# Nanobody design against a Mycolicibacterium brisbanense MarR regulatory protein

The target is a MarR regulatory protein from Mycolicibacterium brisbanense: MGASVEVVGPLLDYLARRLRAELEAELMPLGLKARHMIALTVLREFGERGQSDLGHALGVDATTTVALLNDLESLRLVERRHSPQDRRRHTVVITAAERRLQDCEAIVASLECRMFDIDTGQRSQLRALSVQCAAGAADGPQAPMVTPLAGTPN

Starting nanobody, numbered sequentially along the chain: QVQLQESGGGLVQAGGSLRLSCAASGNIFSILNSGWYRQAPGKERELVAGITYQGIAEYADSVKGRFTISRDNAKNTVYLQMNSLKPEDTAVYYCAVSESGFPFFRLAWSYWGQGTQVTVSS

In silico complex, binder last:
Amino acid sequence: MGASVEVVGPLLDYLARRLRAELEAELMPLGLKARHMIALTVLREFGERGQSDLGHALGVDATTTVALLNDLESLRLVERRHSPQDRRRHTVVITAAERRLQDCEAIVASLECRMFDIDTGQRSQLRALSVQCAAGAADGPQAPMVTPLAGTPN
Amino acid sequence: QVQLQESGGGLVQAGGSLRLSCAASGNIFSILNSGWYRQAPGKERELVAGITYQGIAEYADSVKGRFTISRDNAKNTVYLQMNSLKPEDTAVYYCAVSESGFPFFRLAWSYWGQGTQVTVSS
């Protein structure tokens, strides 16, 4: 074994890629992607909003937003309506999505337990160190964004 | 461990303004999502505003246009500017932080402040 610094970057990269892959695989039978989960969660927690506002919240462009909403409408989880104030805009309203969100939340919880089979103290330590490292990296003007796992494009 | 401390609450007349502050013990708001909840007597706690670590803000319909969430990463502080206050806004306001990769999931709010009272008289 080398006597230099013990690197963690490749392990973290492996874990992140594995989490993304497993989440997407488990969401596939529900007909959902991670970005669908985030969109539905925003709508459940904050109510209806403009289509462009939803796209902004997801960090995606207008074309991707339309494609995502087409998927959610085909699953009958949202509706798009013309805004009363501006008929060129659409308002997105969540409909019958509670069971789908519960299934997604269960998937996330299950993945957390399987991927990080460590005790509460170890989990707390890992979390604290991860926050510390991420905060240091975010201080620069061009610092990489810490992207939520559900919002990361493939 | 993350500690959150709210301040800026108080008594104000209807139509008035208040600015709530949430100071964190660590350098966290650039990497974690945060939000403001409120709880009126006899009611369930409700999320009124959230801000993602990217700086994207979301608001409940009941406060949209009147409240503004913002943050100052250098000061480790998240703010809630509350304008045009109504008696219905009377509540204890709590700052919360999410460590989840999924913003605003209810299961993901890991840290909470002690709350600050806002009272809006008619």

All structures and outcomes described here are computed predictions, not measurements.

1. The first variant makes the replacements N27I in CDR1 and E99D in CDR3. In the starting design, the initial parent, N27 grazes target A135 and D139, and E99 forms a salt bridge with target R127. The pair is predicted to be deleterious and is dropped. No reliable binding pose emerges. The shorter aspartate may reach the arginine less easily, but its effect cannot be separated from that of N27I.

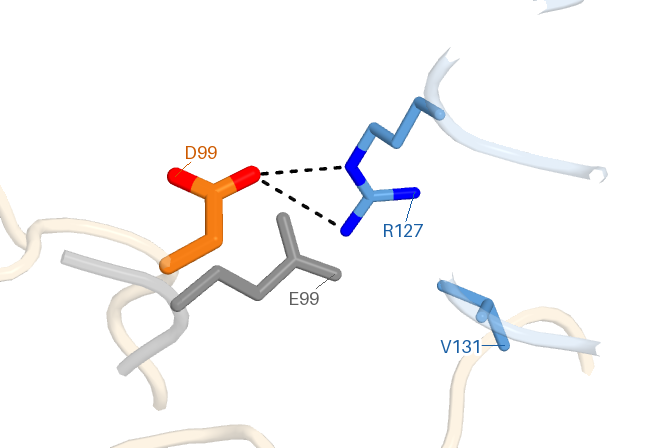
E99D, with the old side chain in gray, the new one in orange, and target R127 and V131 in blue. Throughout, dashed lines are the polar contacts of just the one model drawn; the text counts only contacts that most of the models share.

2. F102W enlarges a CDR3 aromatic that rests against target L23, M37 and V108. Predicted affinity falls, so the parent stays. The variant cannot be placed on the target with confidence, leaving no contacts to explain the result.

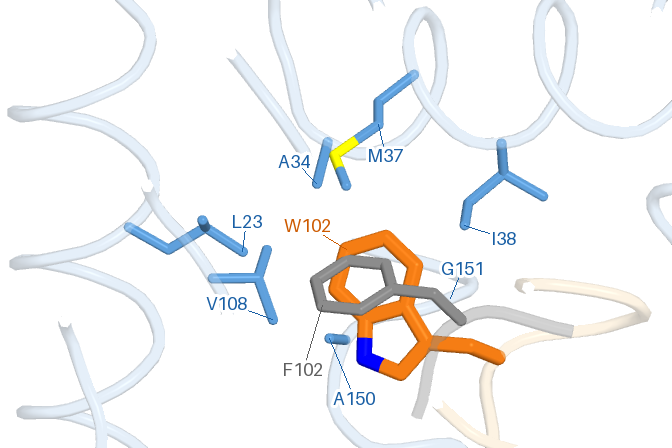
F102W among target residues including L23, M37, I38 and V108.

3. E58L and E99W replace two glutamates. In CDR2, E58 lies against target F46 and makes a salt bridge with target R49, while E99 pairs with target R127. The modelled interface improves greatly, and this variant becomes the parent. L58 contacts target F46 and A57, W99 meets target A134, and binder S110 gains a backbone hydrogen bond to target R127, although binder R106 no longer packs against target E45. Covering nonpolar surface seems to be worth more than the lost salt bridges, though this variant does not reveal each replacement's share.

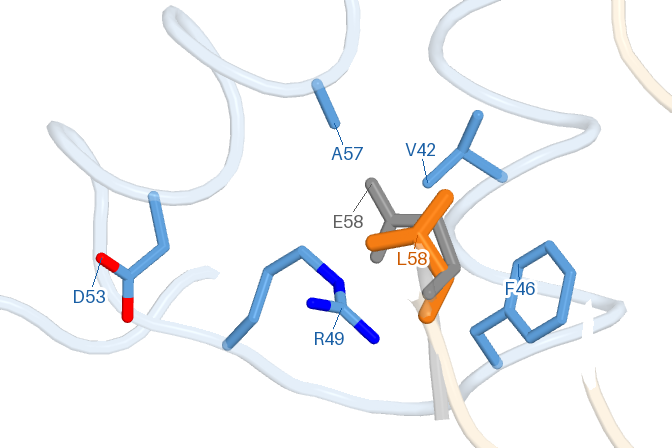
E58L beside target V42, F46, R49 and A57.

4. F102W is made in the new parent, where F102 touches target L23 and M37. The variant is predicted to bind better and is carried forward. W102 contacts target M37, V108 and L149, and binder F105 picks up target I38. The larger indole plausibly bridges the target's helical surface and L149. The contrast with variant 2 suggests that its benefit depends on the residues at binder position 58, 99 or both.

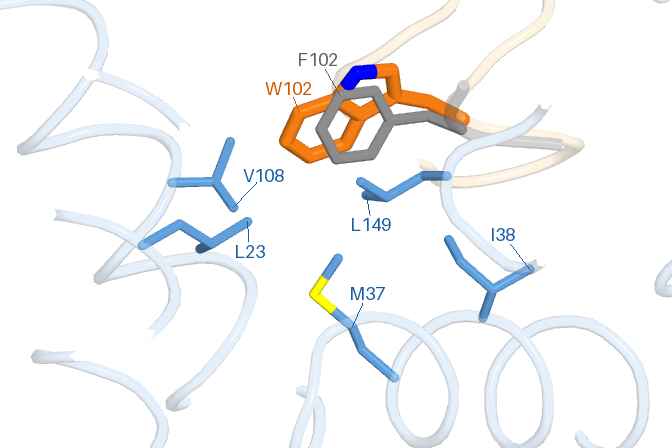
F102W with target L23, M37, I38, V108 and L149.

5. Q54R puts a positive charge at a CDR2 position that only brushes target P148. The replacement is predicted to be neutral and is not kept. R54 finds no lasting partner, which may be why it matters little. The backbone hydrogen bond from binder G101 to target L149 and the salt bridge from binder R106 to target E45 disappear without evident cost.

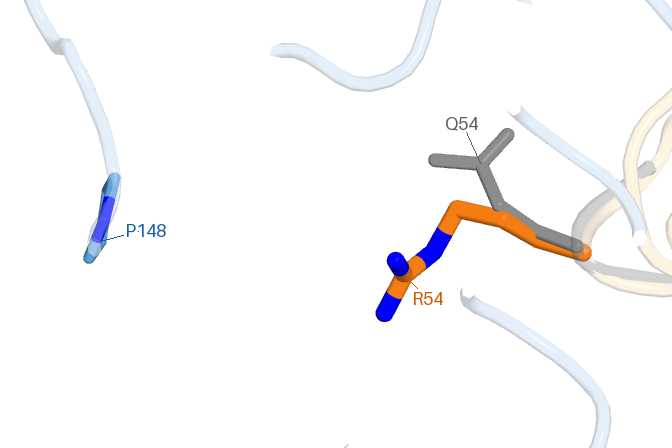
Q54R near target P148.

6. L107G and S110G remove two CDR3 side chains. L107 sits against target E105, V108 and A109, whereas S110 has only marginal contact with target R127. Together they are predicted to diminish binding, and the parent is retained. G107 makes no stable contact, and G110 stays at the edge of target R127. Lost leucine packing is a likely cause, though two glycines may also loosen the loop.

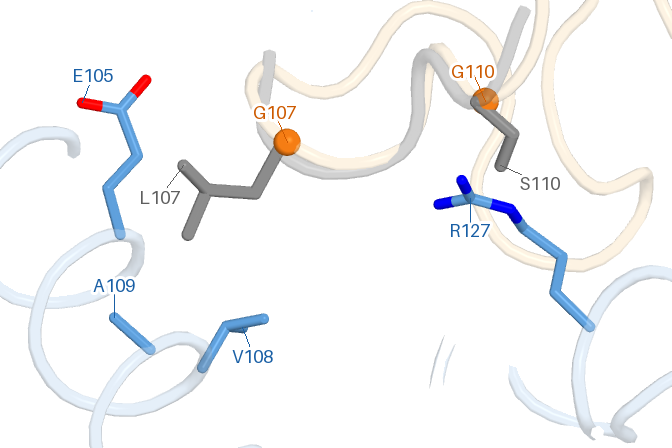
L107G and S110G with target E105, V108, A109 and R127.

7. F29S changes a CDR1 residue with no consistent target contact, and Y111I changes a CDR3 residue that skims target R127, A128 and V131. Predicted affinity rises, and both replacements enter the parent. S29 remains off the interface, while I111 settles against target V131. Binder Q1 and W99 gain contacts with target A128 and A135, respectively, and binder K64 hydrogen-bonds to the backbone of target F46. Binder I31 loses target A134. The compact isoleucine may fit this helix better than tyrosine, but an indirect contribution from F29S is also possible.

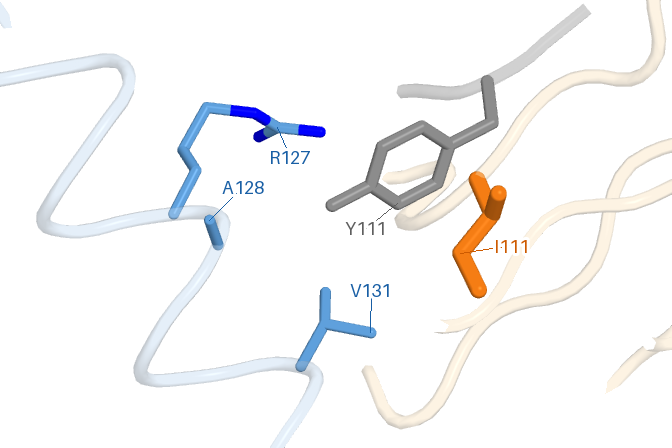
Y111I alongside target R127, A128 and V131.

8. L107I and S110P alter a leucine that contacts target E105 and V108 and a serine with a backbone hydrogen bond to target R127. The modelled interface deteriorates sharply, so neither is adopted. I107 keeps only target V108, and P110 loses the hydrogen bond. Binder F105 gains target T41, but binder K64 and R106 lose their contacts with target F46 and R44, respectively. Proline's constrained backbone and isoleucine's branching near the main chain could each distort the loop.

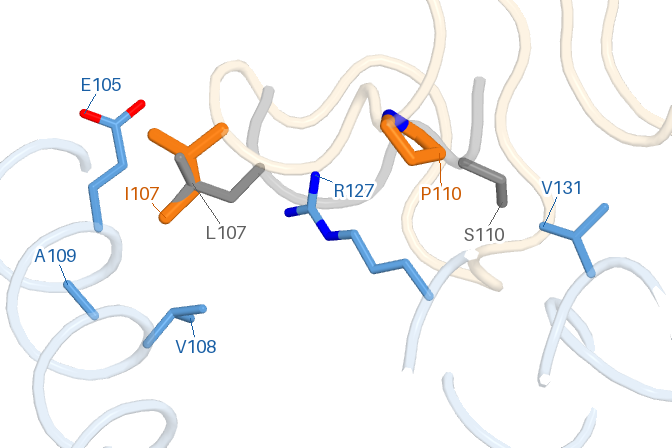
L107I and S110P with target E105, V108, R127 and V131.

9. W102F and F104Y change two CDR3 aromatics. W102 now lies among target L23, M37, I38, V108 and L149, and F104 leans on target F46. This variant is predicted to bind far worse and is discarded. It yields no dependable pose. The smaller ring at 102 may underfill the hydrophobic site, or the added hydroxyl at 104 may be hard to bury, but neither idea is tested separately.

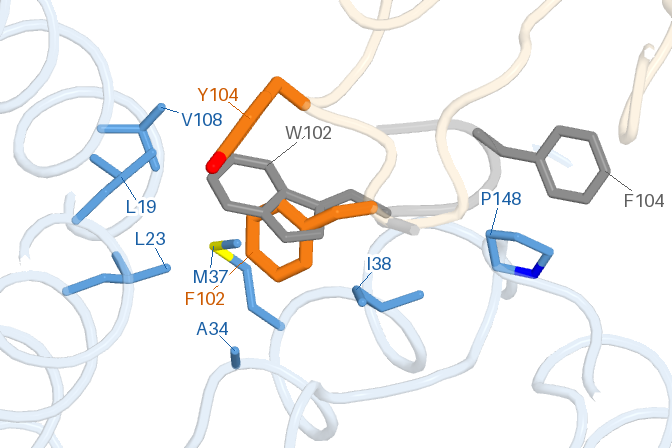
W102F and F104Y, with target residues including L19, L23, M37, I38 and V108.

10. P103G replaces a CDR3 proline that presses against target I38. It is predicted to boost binding and joins the parent. G103 scarcely reaches target I38, binder W102 loses that residue, and binder R106 loses target R44. In exchange, binder V2, F105 and R106 gain packing against target V131, C104 and E105, respectively. Removing the proline's constraint probably lets the surrounding loop seat more comfortably.

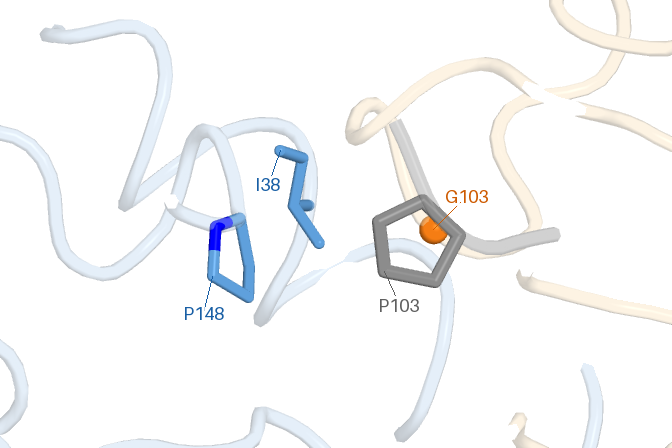
P103G near target I38 and P148.

11. Y53S and L58F both lie in CDR2, where Y53 lightly touches target P148 and L58 contacts target F46 and A57. Predicted affinity falls, leaving the parent unchanged. S53 has no persistent contact, F58 spreads across target V42, F46, R49 and A57, and binder I56 loses target A57. The phenyl ring may crowd out its neighbor despite touching more of the target, although removing Y53 could also be responsible.

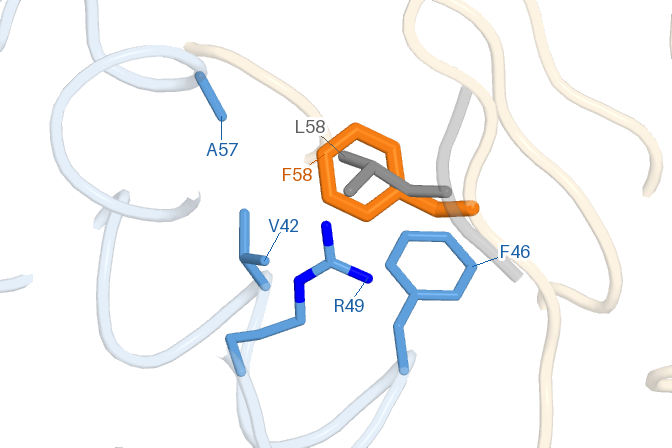
L58F with target V42, F46, R49 and A57.

12. G50Q adds a side chain to a CDR2 glycine in glancing contact with target F46. The replacement is predicted to be strongly deleterious and is set aside. Q50 still only grazes target F46, yet contacts shift widely. Binder V2, I56 and F105 lose target V131, A57 and C104, while binder F104, F105 and L107 gain target V42, T41 and A109, in each case respectively. This suggests that glutamine lacks room and pushes the nanobody into a poorer fit.

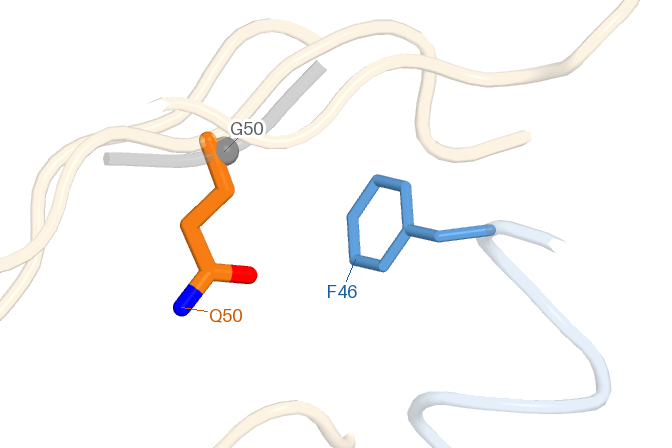
G50Q next to target F46.

13. L58E restores the starting glutamate where leucine rests on target F46 and A57. Predicted affinity falls steeply, and the parent keeps L58. No trustworthy pose is obtained. As a single replacement, this isolates a preference for leucine over glutamate in this parent, probably because burying a charge against a nonpolar patch costs more than a salt bridge to target R49 could repay.

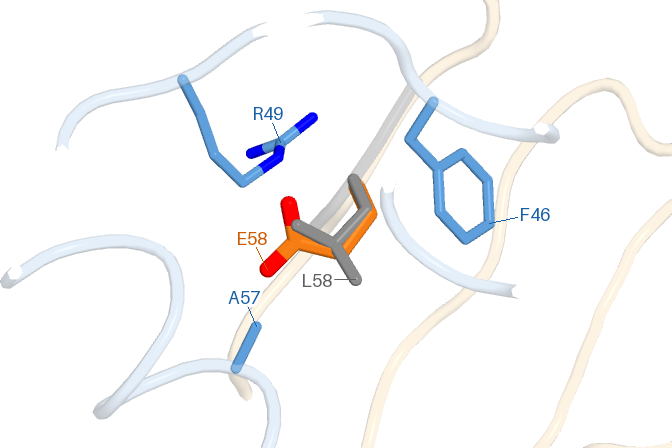
L58E laid onto the parent's pose, with target F46, R49 and A57.

14. S30G affects a CDR1 serine at the fringe of target A134, and W99Q replaces the tryptophan covering target V131, A134 and A135. The modelled interface deteriorates severely, and the variant is not taken further. Neither new residue holds a target contact, although binder L107 gains target A109. Losing the broad indole over these small nonpolar side chains is the likelier cause, but S30G may contribute.

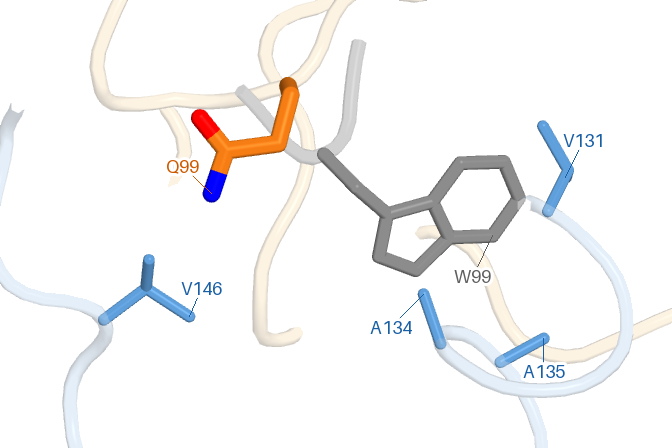
W99Q with target V131, A134, A135 and V146.

15. G101R places a long, charged side chain on a CDR3 residue whose backbone hydrogen-bonds to that of target L149. Predicted affinity is essentially unchanged, so the parent stands. R101 preserves that bond, lies against target V146, P148 and L149, and hydrogen-bonds to target T152 and the backbone of target T147. It also approaches target R20, and repulsion between the arginines may cancel these gains.

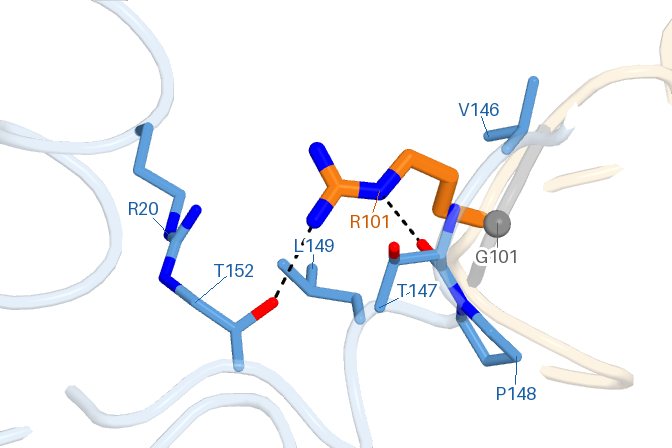
G101R with target R20, V146, T147, P148, L149 and T152.

The best design overall is variant 10, which carries F29S, E58L, E99W, F102W, P103G and Y111I. It is predicted to bind far better than the starting nanobody, and its interface is modelled with confidence.

Final sequence: QVQLQESGGGLVQAGGSLRLSCAASGNISSILNSGWYRQAPGKERELVAGITYQGIALYADSVKGRFTISRDNAKNTVYLQMNSLKPEDTAVYYCAVSWSGWGFFRLAWSIWGQGTQVTVSS

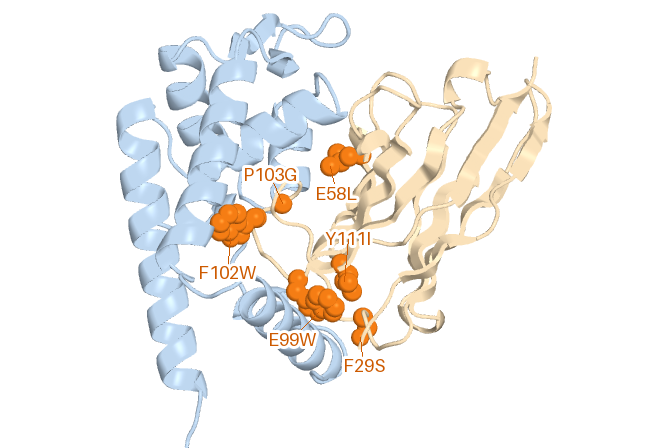
The whole final complex, with the target in pale blue, the binder in pale orange, and side chains that differ from the start as orange spheres.

The predictions favor a binder that covers three largely nonpolar areas of this target. Around target F46 and A57, they favor leucine at binder position 58, supported by binder L47, I56 and F104. At the site formed by target L19, L23, M37, V108 and L149, they favor tryptophan at binder position 102 once L58 and W99 are present. Nearby, binder F105 and L107 cover target E105 and V108, and binder R106 forms a salt bridge with target E105. Along the helix bearing target V131, A134 and A135, the favored designs have a broad aromatic at binder position 99 and a compact aliphatic at 111, although both were changed only alongside other positions.

Backbone geometry also appears to matter. The predictions prefer glycine to glutamine at binder position 50 and to proline at 103, and the best design has backbone hydrogen bonds from binder G101 to target L149 and from binder W109 and S110 to target R127. They disfavor glutamate at binder position 58, as well as the paired replacements that put a polar residue at 99, phenylalanine at 58 or tyrosine at 104, or that disturb L107 and S110. Arginine at binder position 54 or 101 brings no predicted gain, even where it adds contacts.